The target was the UPF0179 protein Maeo_1037 of Methanococcus aeolicus: MDKRITLIGSKIAKTGNEFIYCGVLEECSECRFKKICHDGLIVGKRYRIVSVRSAKHPCIAYGDGVKVIEVEPSNNFTILIESKKALEGLTLSHSDIQCNNILCKYYNLCHSEGMPEKYKIMELHEKIKCPKGNSLIKATVSTIN

The starting binder was an antibody Fv: VH: QVQLQESGPGLVKPSQTLSLTCTVSGYSISSGYYWHWIRQHPGKGLEWIGSIFYEGDTYYNPSLKSLVTISADTSKNQFSLKLSSVTAADTAVYYCARDYDEGDSPYYMDVWGQGTTVTVSS VL: DIQMTQSPSSVSASVGDRVTITCKASQGIRTYVAWYQQKPGKAPEPLIYEASTLQSGVPSRFSGSGSGTDFTLTISSLQPEDFATYYCQQARSFPLTFGQGTKLEIK

The two are predicted to dock like this:
Amino acid sequence: MDKRITLIGSKIAKTGNEFIYCGVLEECSECRFKKICHDGLIVGKRYRIVSVRSAKHPCIAYGDGVKVIEVEPSNNFTILIESKKALEGLTLSHSDIQCNNILCKYYNLCHSEGMPEKYKIMELHEKIKCPKGNSLIKATVSTIN
Amino acid sequence: QVQLQESGPGLVKPSQTLSLTCTVSGYSISSGYYWHWIRQHPGKGLEWIGSIFYEGDTYYNPSLKSLVTISADTSKNQFSLKLSSVTAADTAVYYCARDYDEGDSPYYMDVWGQGTTVTVSS
Amino acid sequence: DIQMTQSPSSVSASVGDRVTITCKASQGIRTYVAWYQQKPGKAPEPLIYEASTLQSGVPSRFSGSGSGTDFTLTISSLQPEDFATYYCQQARSFPLTFGQGTKLEIK
């Protein structure tokens, strides 16, 4: 519903990609595109790219330049949660899984960046084989804020 | 060739709403940066009214902010100006213009419409 | 708001003359200036952007220069078709603002 125009690094500017808006960088303080890049975006909010313009523009923050994109809020994430806590429709407080194995193929699902304090389980998927033996299930969750 | 053409009533009564449409041909408005409205009072200079970025954010001259609405309709490749509660002071030639869309040089009007004269008279 | 002040407000000159029009910004705007030419009864047409870059199709007798607050438009050898009003415009920030114009009359 609330589609916004912004700019993002050319290498990640692809339809369907998602990102978390992290705010105005110090390098952007005098940029002529500052308002287009940043107005209307909420720090910490996840967005999905719905369209990409082909023209590139120079940017101090992105060495290969940026492209103009249209985005919409993305409230749903896929994460791993403990199987014993997992029931569709349940609202849980977020807690990180205690694991520091950054080489794990599931690392990003266990340590999802930008998770809100609470979330609602929308859909449960398959259980996964955690190398450390944790009983985990992949879930689609929704932010409540 | 990119062409812009303003359309709307040439005569408007005081206190009514002035409504103009810019029709863009040869170029998609969704491909541009800003789409501008500018006016020129009789015997006077140019005044920027406001701009719209695609179907996104609008920006208005602070002197007109509460009276101005700019909108876009990408299905018709048009963008529009509404100015409420007009007075004789709003009599002017109204132009629409495309923002320059190459490189990192926005905020310049590289293609202008022909202009349409609007007279506010009782 | 950034004010743009042009001088002179009008100038009369002969074909072949060199004409200089100046524009002063109320605060620094780097090179973010455009120049437009407007002939009677017509819309403005772009001449120069980024202070010194000629728009495609503009004769080379037109040139622009300046940075910061002081900018000039120069016509190196005036032609009869250069009779027009000239406007500068700052492109640093909204609201976009124009100079009040300089009317060039051919003697």
């Amino acid at each position: 519903m609330d589609k916004r125009i912004t700019l993002i690094g050319s290498k990640i500017a692809k339809t369907g990609n998602e990102f978390i808006y992290c705010g105005v960088l110090e390098e952007c303080s005098e940029c002529r595109f500052k308002k287009i890049c940043h107005d209307g975006l909420i720090v910490g909010k996840r967005y999905r790219i719905v369209s990409v313009r082909s023209a590139k523009h120079p940017c101090i923050a992105y060495g290969d330049g940026v492209k103009v994109i249209e985005v919409e809020p993305s409230n749903n994430f896929t994460i791993l949660i403990e199987s014993k806590k997992a029931l569709e429709g349940l609202t849980l407080s977020h807690s990180d899984i205690q694991c520091n194995n950054i080489l794990c193929k599931y690392y990003n699902l266990c340590h999802s960046e930008g998770m809100p304090e609470k979330y609602k389980i929308m859909e449960l998927h398959e259980k996964i084989k955690c190398p450390k033996g944790n009983s985990l299930i992949k879930a689609t969750v929704s932010t409540i804020n | 060739q990119v062409q812009l053409q303003e359309s709307g009533p040439g005569l408007v009564k005081p206190s009514q709403t002035l409504s103009l449409t810019c029709t863009v041909s040869g170029y998609s408005i969704s491909s541009g940066y800003y789409w501008h409205w500018i006016r020129q009072h009789p015997g006077k200079g140019l005044e920027w009214i406001g701009s719209i970025f695609y179907e996104g954010d609008t920006y208005y001259n602070p002197s007109l902010k509460s009276l101005v609405t700019i909108s876009a309709d990408t299905s018709k490749n048009q963008f529009s100006l509404k100015l409420s509660s007009v007075t004789a002071a709003d009599t002017a030639v109204y132009y629409c213009a495309r923002d320059y869309d190459e490189g990192d040089s926005p905020y310049y009007m590289d293609v202008w419409g022909q202009g349409t004269t609007v007279t506010v008279s009782s | 708001d950034i004010q743009m002040t042009q001088s002179p407000s009008s100038v009369s000159a002969s074909v072949g003359d060199r004409v200089t029009i100046t524009c002063k910004a109320s605060q620094g705007i780097r090179t973010y200036v455009a120049w437009y030419q407007q002939k009677p009864g017509k819309a403005p047409e772009p001449l120069i952007y980024e202070a010194s870059t000629l728009q495609s199709g503009v004769p080379s007798r037109f040139s622009g220069s300046g940075s910061g607050t002081d900018f000039t438009l120069t016509i190196s050898s005036l032609q009869p078709e250069d009779f027009a009003t000239y406007y500068c415009q700052q492109a640093r920030s909204f609201p976009l603002t124009f100079g009040q114009g300089t009317k060039l009359e051919i003697k």

The site centered on target residues E82 to S93, where a short helix bearing K84 and K85 led through A86 and L87 into a strand containing E88 and L90. Target L124, H125, K127 and I137 added further surface.

Binder residues are marked HC (heavy chain) or LC (light chain) and numbered sequentially along each chain; unmarked residues belong to the target. All structures and rankings were computed, so they predict binding rather than measure it.

## Mutant 1

HC F53W + LC L96P ranked far higher than the starting design and became the baseline. The start could not be placed reliably on the target, whereas the mutant had a defined pose, with HC W53 lying against E82, K84 and K85. LC P96 only grazed L87, although proline restricts the backbone and may have helped by shaping CDR-L3. This comparison could not separate the two changes.

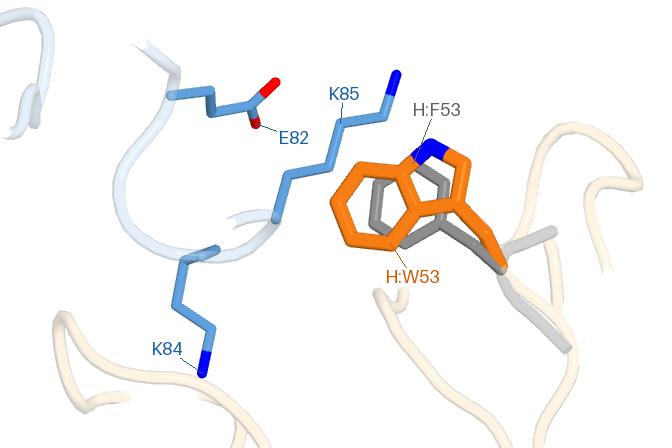
HC F53W is shown with the old binder laid onto the new pose, the old side chain gray, the new one orange and target E82, K84 and K85 blue. Dashes in these pictures mark polar contacts in a single prediction; the text goes by what most predictions agree on, which may be fewer bonds.

## Mutant 2

HC W53F + HC Y100F left the ranking essentially unchanged and was not kept. The smaller ring at HC 53 retained only K85, but HC Y33 now packed against E82 and K85 and hydrogen-bonded to E82. In CDR-H3, HC 100 lost its backbone hydrogen bond to K84, and HC D99 lost its salt bridge to that lysine. Gains and losses may have balanced. Tryptophan at HC 53 appeared dispensable, pointing indirectly to LC L96P as the source of the earlier gain.

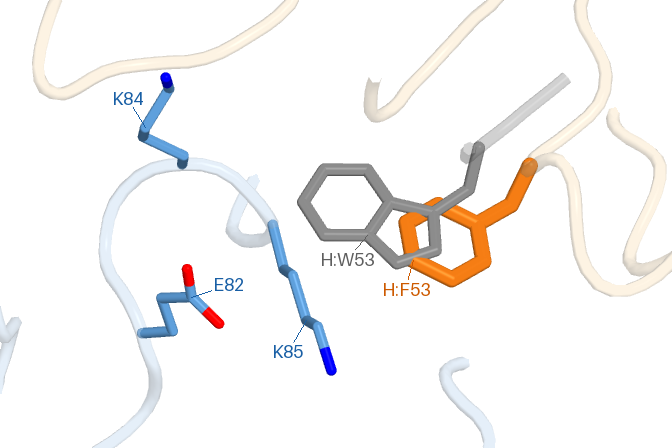
HC W53F is shown beside target E82, K84 and K85.

## Mutant 3

HC Y33D + HC W53D + HC Y59I + HC P106Y + LC Y32W was predicted to bind far more weakly and was discarded. No reliable pose remained. In the baseline, HC Y33, HC W53 and HC P106 had all packed around K84, while HC Y59 covered L90 and L92. Aspartates might seem suited to a lysine-rich site, but they cannot replace the broad surface that rings offer to a lysine's hydrocarbon stem. That loss was one plausible cause among five simultaneous changes.

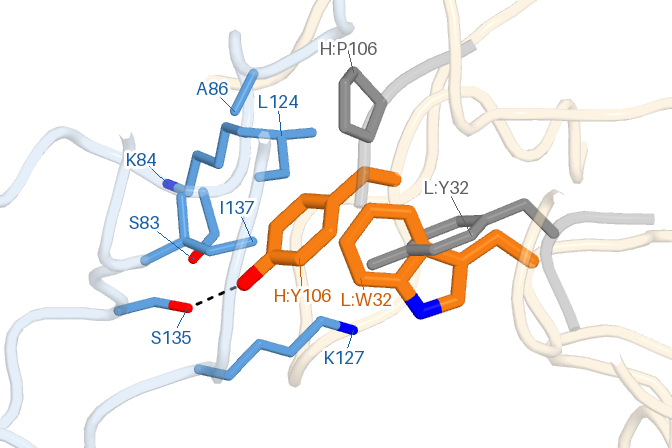
HC P106Y and LC Y32W are shown with target residues including K84, A86, L124 and K127.

## Mutant 4

HC Y33W + HC Y34V + HC W53Y + HC P106V + LC A91L ranked far lower, so the baseline stood. HC Y34 had packed against K85 and hydrogen-bonded to its backbone; the short valine made no lasting contact. HC V106 kept K84 but lost A86, and HC W33 merely brushed K84. Hydrogen bonds from CDR-H3 to S83 and K127 also disappeared. New polar contacts, including salt bridges from HC E55 and HC D57 to K85, did not compensate, suggesting that close fit around the helix mattered more than added charge pairs.

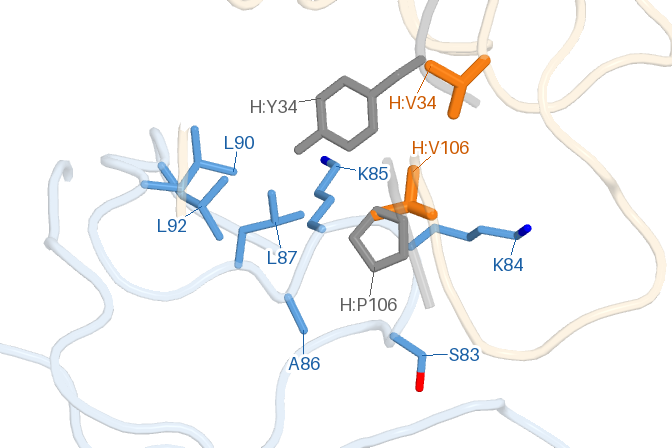
HC P106V and HC Y34V are shown with target S83 to L87, L90 and L92.

## Mutant 5

HC W53F + HC Y100W + HC S105H + LC Y32W + LC E50Y was predicted to bind more tightly and became the baseline. LC Y32 had only skimmed K127 and I137, whereas the larger tryptophan rested on hydrophobic L124. As in mutant 2, HC Y33 engaged E82 and K85 alongside HC F53. CDR-H3 gave up polar contacts with S83, K84 and K127, and HC W100, HC H105 and LC Y50 touched the target only lightly. The new packing on L124 was a plausible source of the gain, though it was not tested alone.

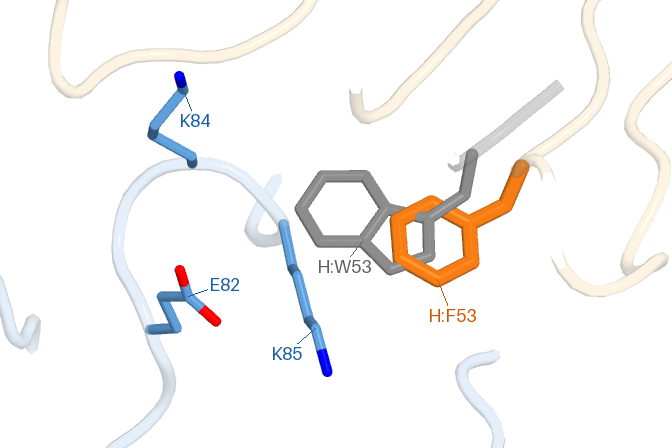
HC W53F is shown with target E82, K84 and K85.

## Mutant 6

HC I29F + LC V33L + LC T53R ranked level with the baseline and was set aside. None of these positions contacted the target consistently, before or after. Elsewhere, a new backbone hydrogen bond from HC D104 to K127 may have offset the loss of the LC S93 hydrogen bond to E88 and of LC F94 packing against L87.

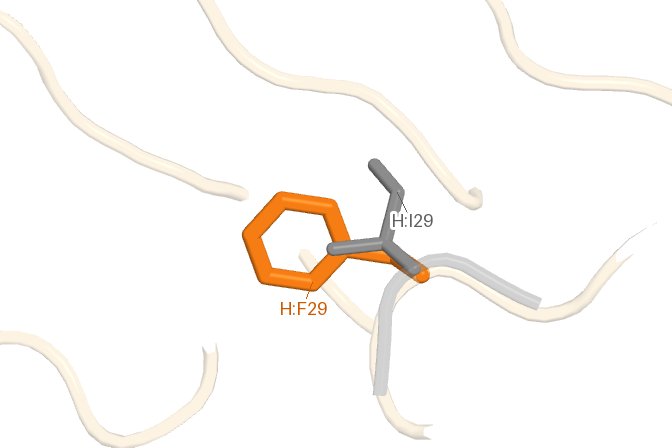
HC I29F is shown, with no target residue near enough to draw.

## Mutant 7

With LC K24R + LC V33L + LC Y50E, predicted binding stayed about the same, and the baseline was retained. The first two positions lay off the interface. LC Y50 had only grazed K127, and glutamate formed no steady contact despite its complementary charge. LC S93 traded its hydrogen bond to E88 for packing, and LC F94 lost L87, at no evident cost.

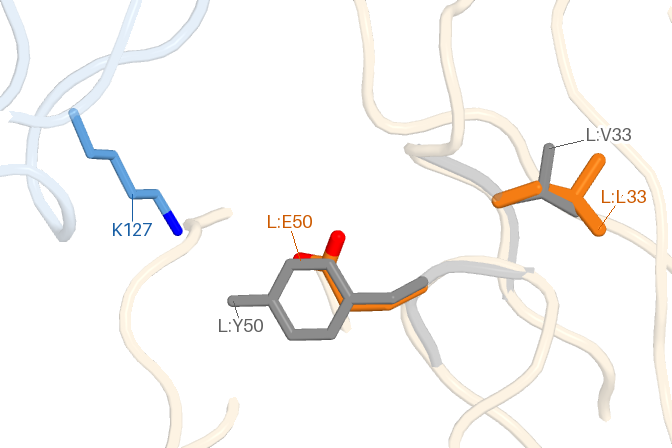
LC Y50E and LC V33L are shown with target K127.

## Mutant 8

HC I29F + HC F53Y + LC V33L made no appreciable difference to the ranking and was dropped. Tyrosine at HC 53 lay against K85 as phenylalanine had, suggesting that the ring did the work and the hydroxyl added little. The HC W100 backbone gained a hydrogen bond to K84, while LC S93 lost its bond to E88.

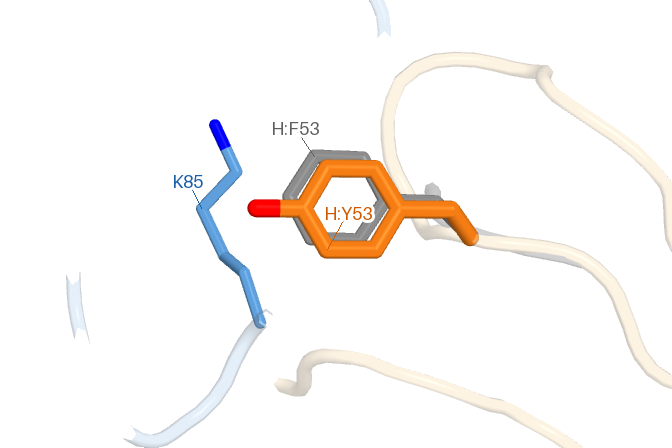
HC F53Y is shown beside target K85.

## Mutant 9

HC S31R + LC Y50E was predicted to bind about as tightly as the baseline and was not adopted. Neither new side chain held a contact. CDR-H3 gained backbone hydrogen bonds to K84 and packing against K127, while LC S93 again lost its bond to E88. Extra contacts thus did not guarantee a higher rank.

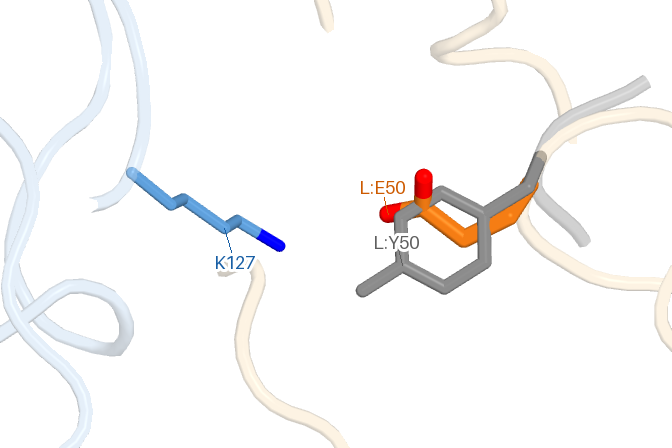
LC Y50E is shown with target K127.

## Mutant 10

HC I29F + LC K24R + LC Y50E ranked slightly higher and was carried forward as the baseline. None of the new residues steadily touched the target. LC S93 switched from hydrogen bonding to packing against E88, but it had done so in mutant 7 without benefit. The contacts did not explain this small gain.

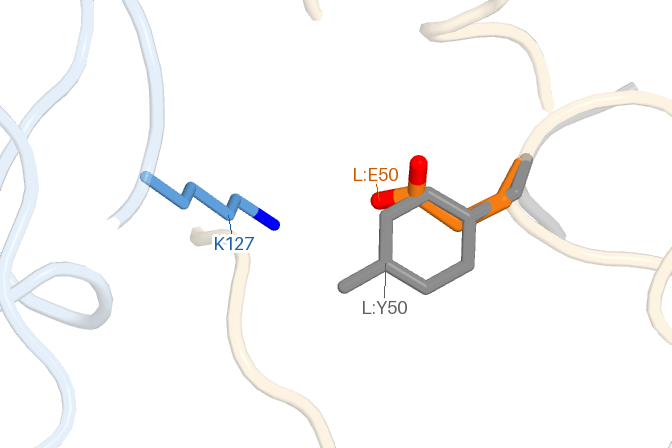
Target K127 is drawn alongside LC Y50E.

## Mutant 11

LC R24K + LC V33L ranked alongside the new baseline and was not kept. Both were conservative changes at CDR-L1 positions off the interface, and no contacts shifted. Arginine at LC 24 therefore seemed unnecessary.

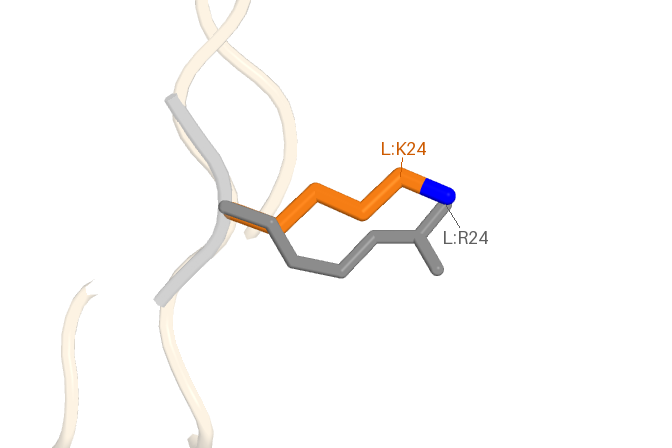
LC R24K is shown, with no target residue in drawing range.

## Mutant 12

HC Y27G + LC R24K + LC V33L left predicted binding much as it was, and the baseline remained. Removing the ring at HC 27 was tolerated, probably because it had no steady target partner. LC W32 gained packing against I137, while LC R30 lost its hydrogen bond to the L124 backbone.

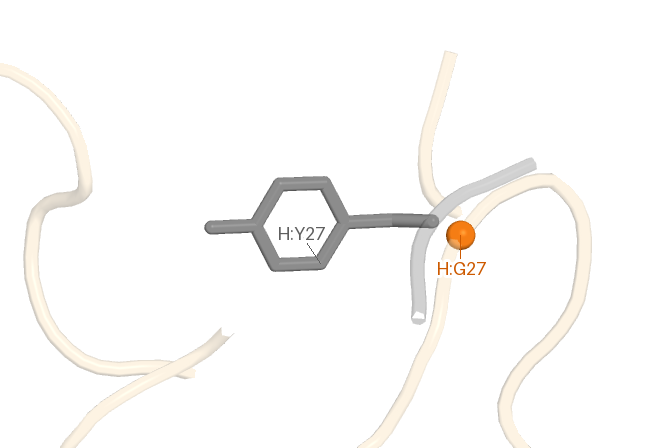
HC Y27G is shown, with no target residue close enough to include.

## Mutant 13

HC Y34W + HC P106D ranked far lower and was rejected. The complex could no longer be modelled with confidence. HC Y34 had bonded to the K85 backbone and packed against K85 and L90; tryptophan is bulkier and lacks the hydroxyl. HC P106 had fitted against K84, A86 and L87, where aspartate would bring charge to a largely nonpolar patch and loosen the loop. Either change, or both, could have been responsible.

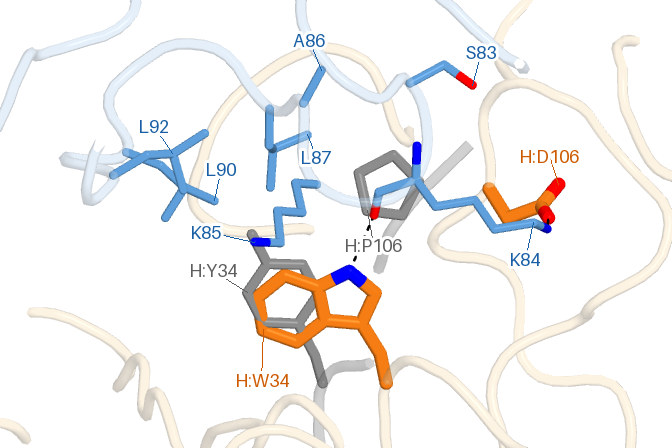
HC Y34W and HC P106D are shown with target S83 to L87, L90 and L92.

## Mutant 14

HC Y59W + LC R24K + LC V33L roughly matched the baseline in rank and did not replace it. Tryptophan at HC 59 preserved both the packing against L90 and the hydrogen bond to the T91 backbone, presumably because it too combines a ring with a hydrogen-bond donor. LC F94 lost contact with L87 without apparent penalty.

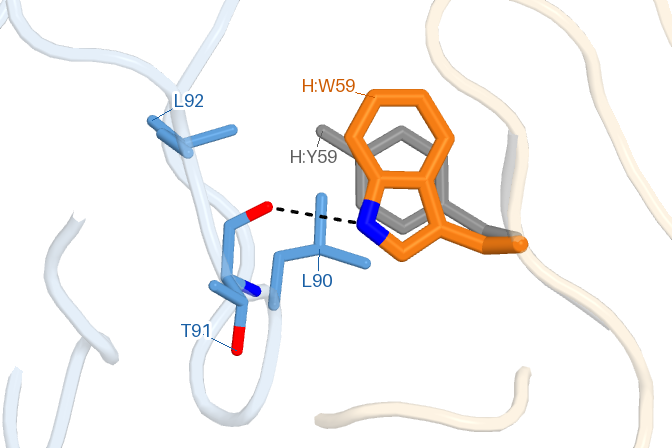
HC Y59W is shown with target L90, T91 and L92.

## The resulting design

Mutant 10 was the best overall and ranked far higher than the start: VH: QVQLQESGPGLVKPSQTLSLTCTVSGYSFSSGYYWHWIRQHPGKGLEWIGSIFYEGDTYYNPSLKSLVTISADTSKNQFSLKLSSVTAADTAVYYCARDWDEGDHPYYMDVWGQGTTVTVSS VL: DIQMTQSPSSVSASVGDRVTITCRASQGIRTWVAWYQQKPGKAPEPLIYEASTLQSGVPSRFSGSGSGTDFTLTISSLQPEDFATYYCQQARSFPPTFGQGTKLEIK

Its net changes were HC I29F + HC Y100W + HC S105H + LC K24R + LC Y32W + LC L96P, and its interface was predicted with confidence.

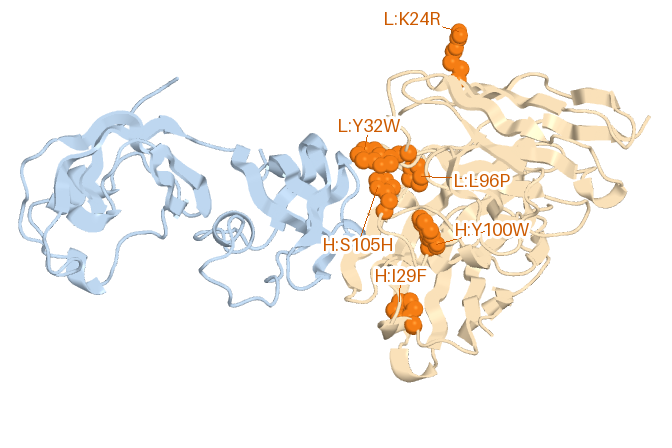
The whole final complex is shown with the target pale blue, the binder pale orange and side chains differing from the start as orange spheres.

The predictions favored aromatic packing around the target's K84 and K85 helix, supplied by HC Y33, HC Y34 and a ring at HC 53, where phenylalanine, tyrosine and tryptophan all served. HC P106, HC Y107 and LC F94 covered the nonpolar patch of A86, L87 and L90. At HC 59, either tyrosine or tryptophan could lie on L90 while bonding to the T91 backbone. Polar contacts completed the interface: HC D57 with S93, the HC D101 backbone with K84, LC R30 with the backbone of L124 and H125, and a salt bridge from LC R92 to E88. Proline at LC 96 and tryptophan at LC 32, against L124, accompanied the clearest gains, although neither was isolated.

The predictions argued against trading the rings around the helix for acidic side chains, and especially against replacing HC Y34 and HC P106. Every large drop included a change at HC 106, though always with others. Changes at the outlying CDR-H1 and CDR-L1 positions did little for predicted binding.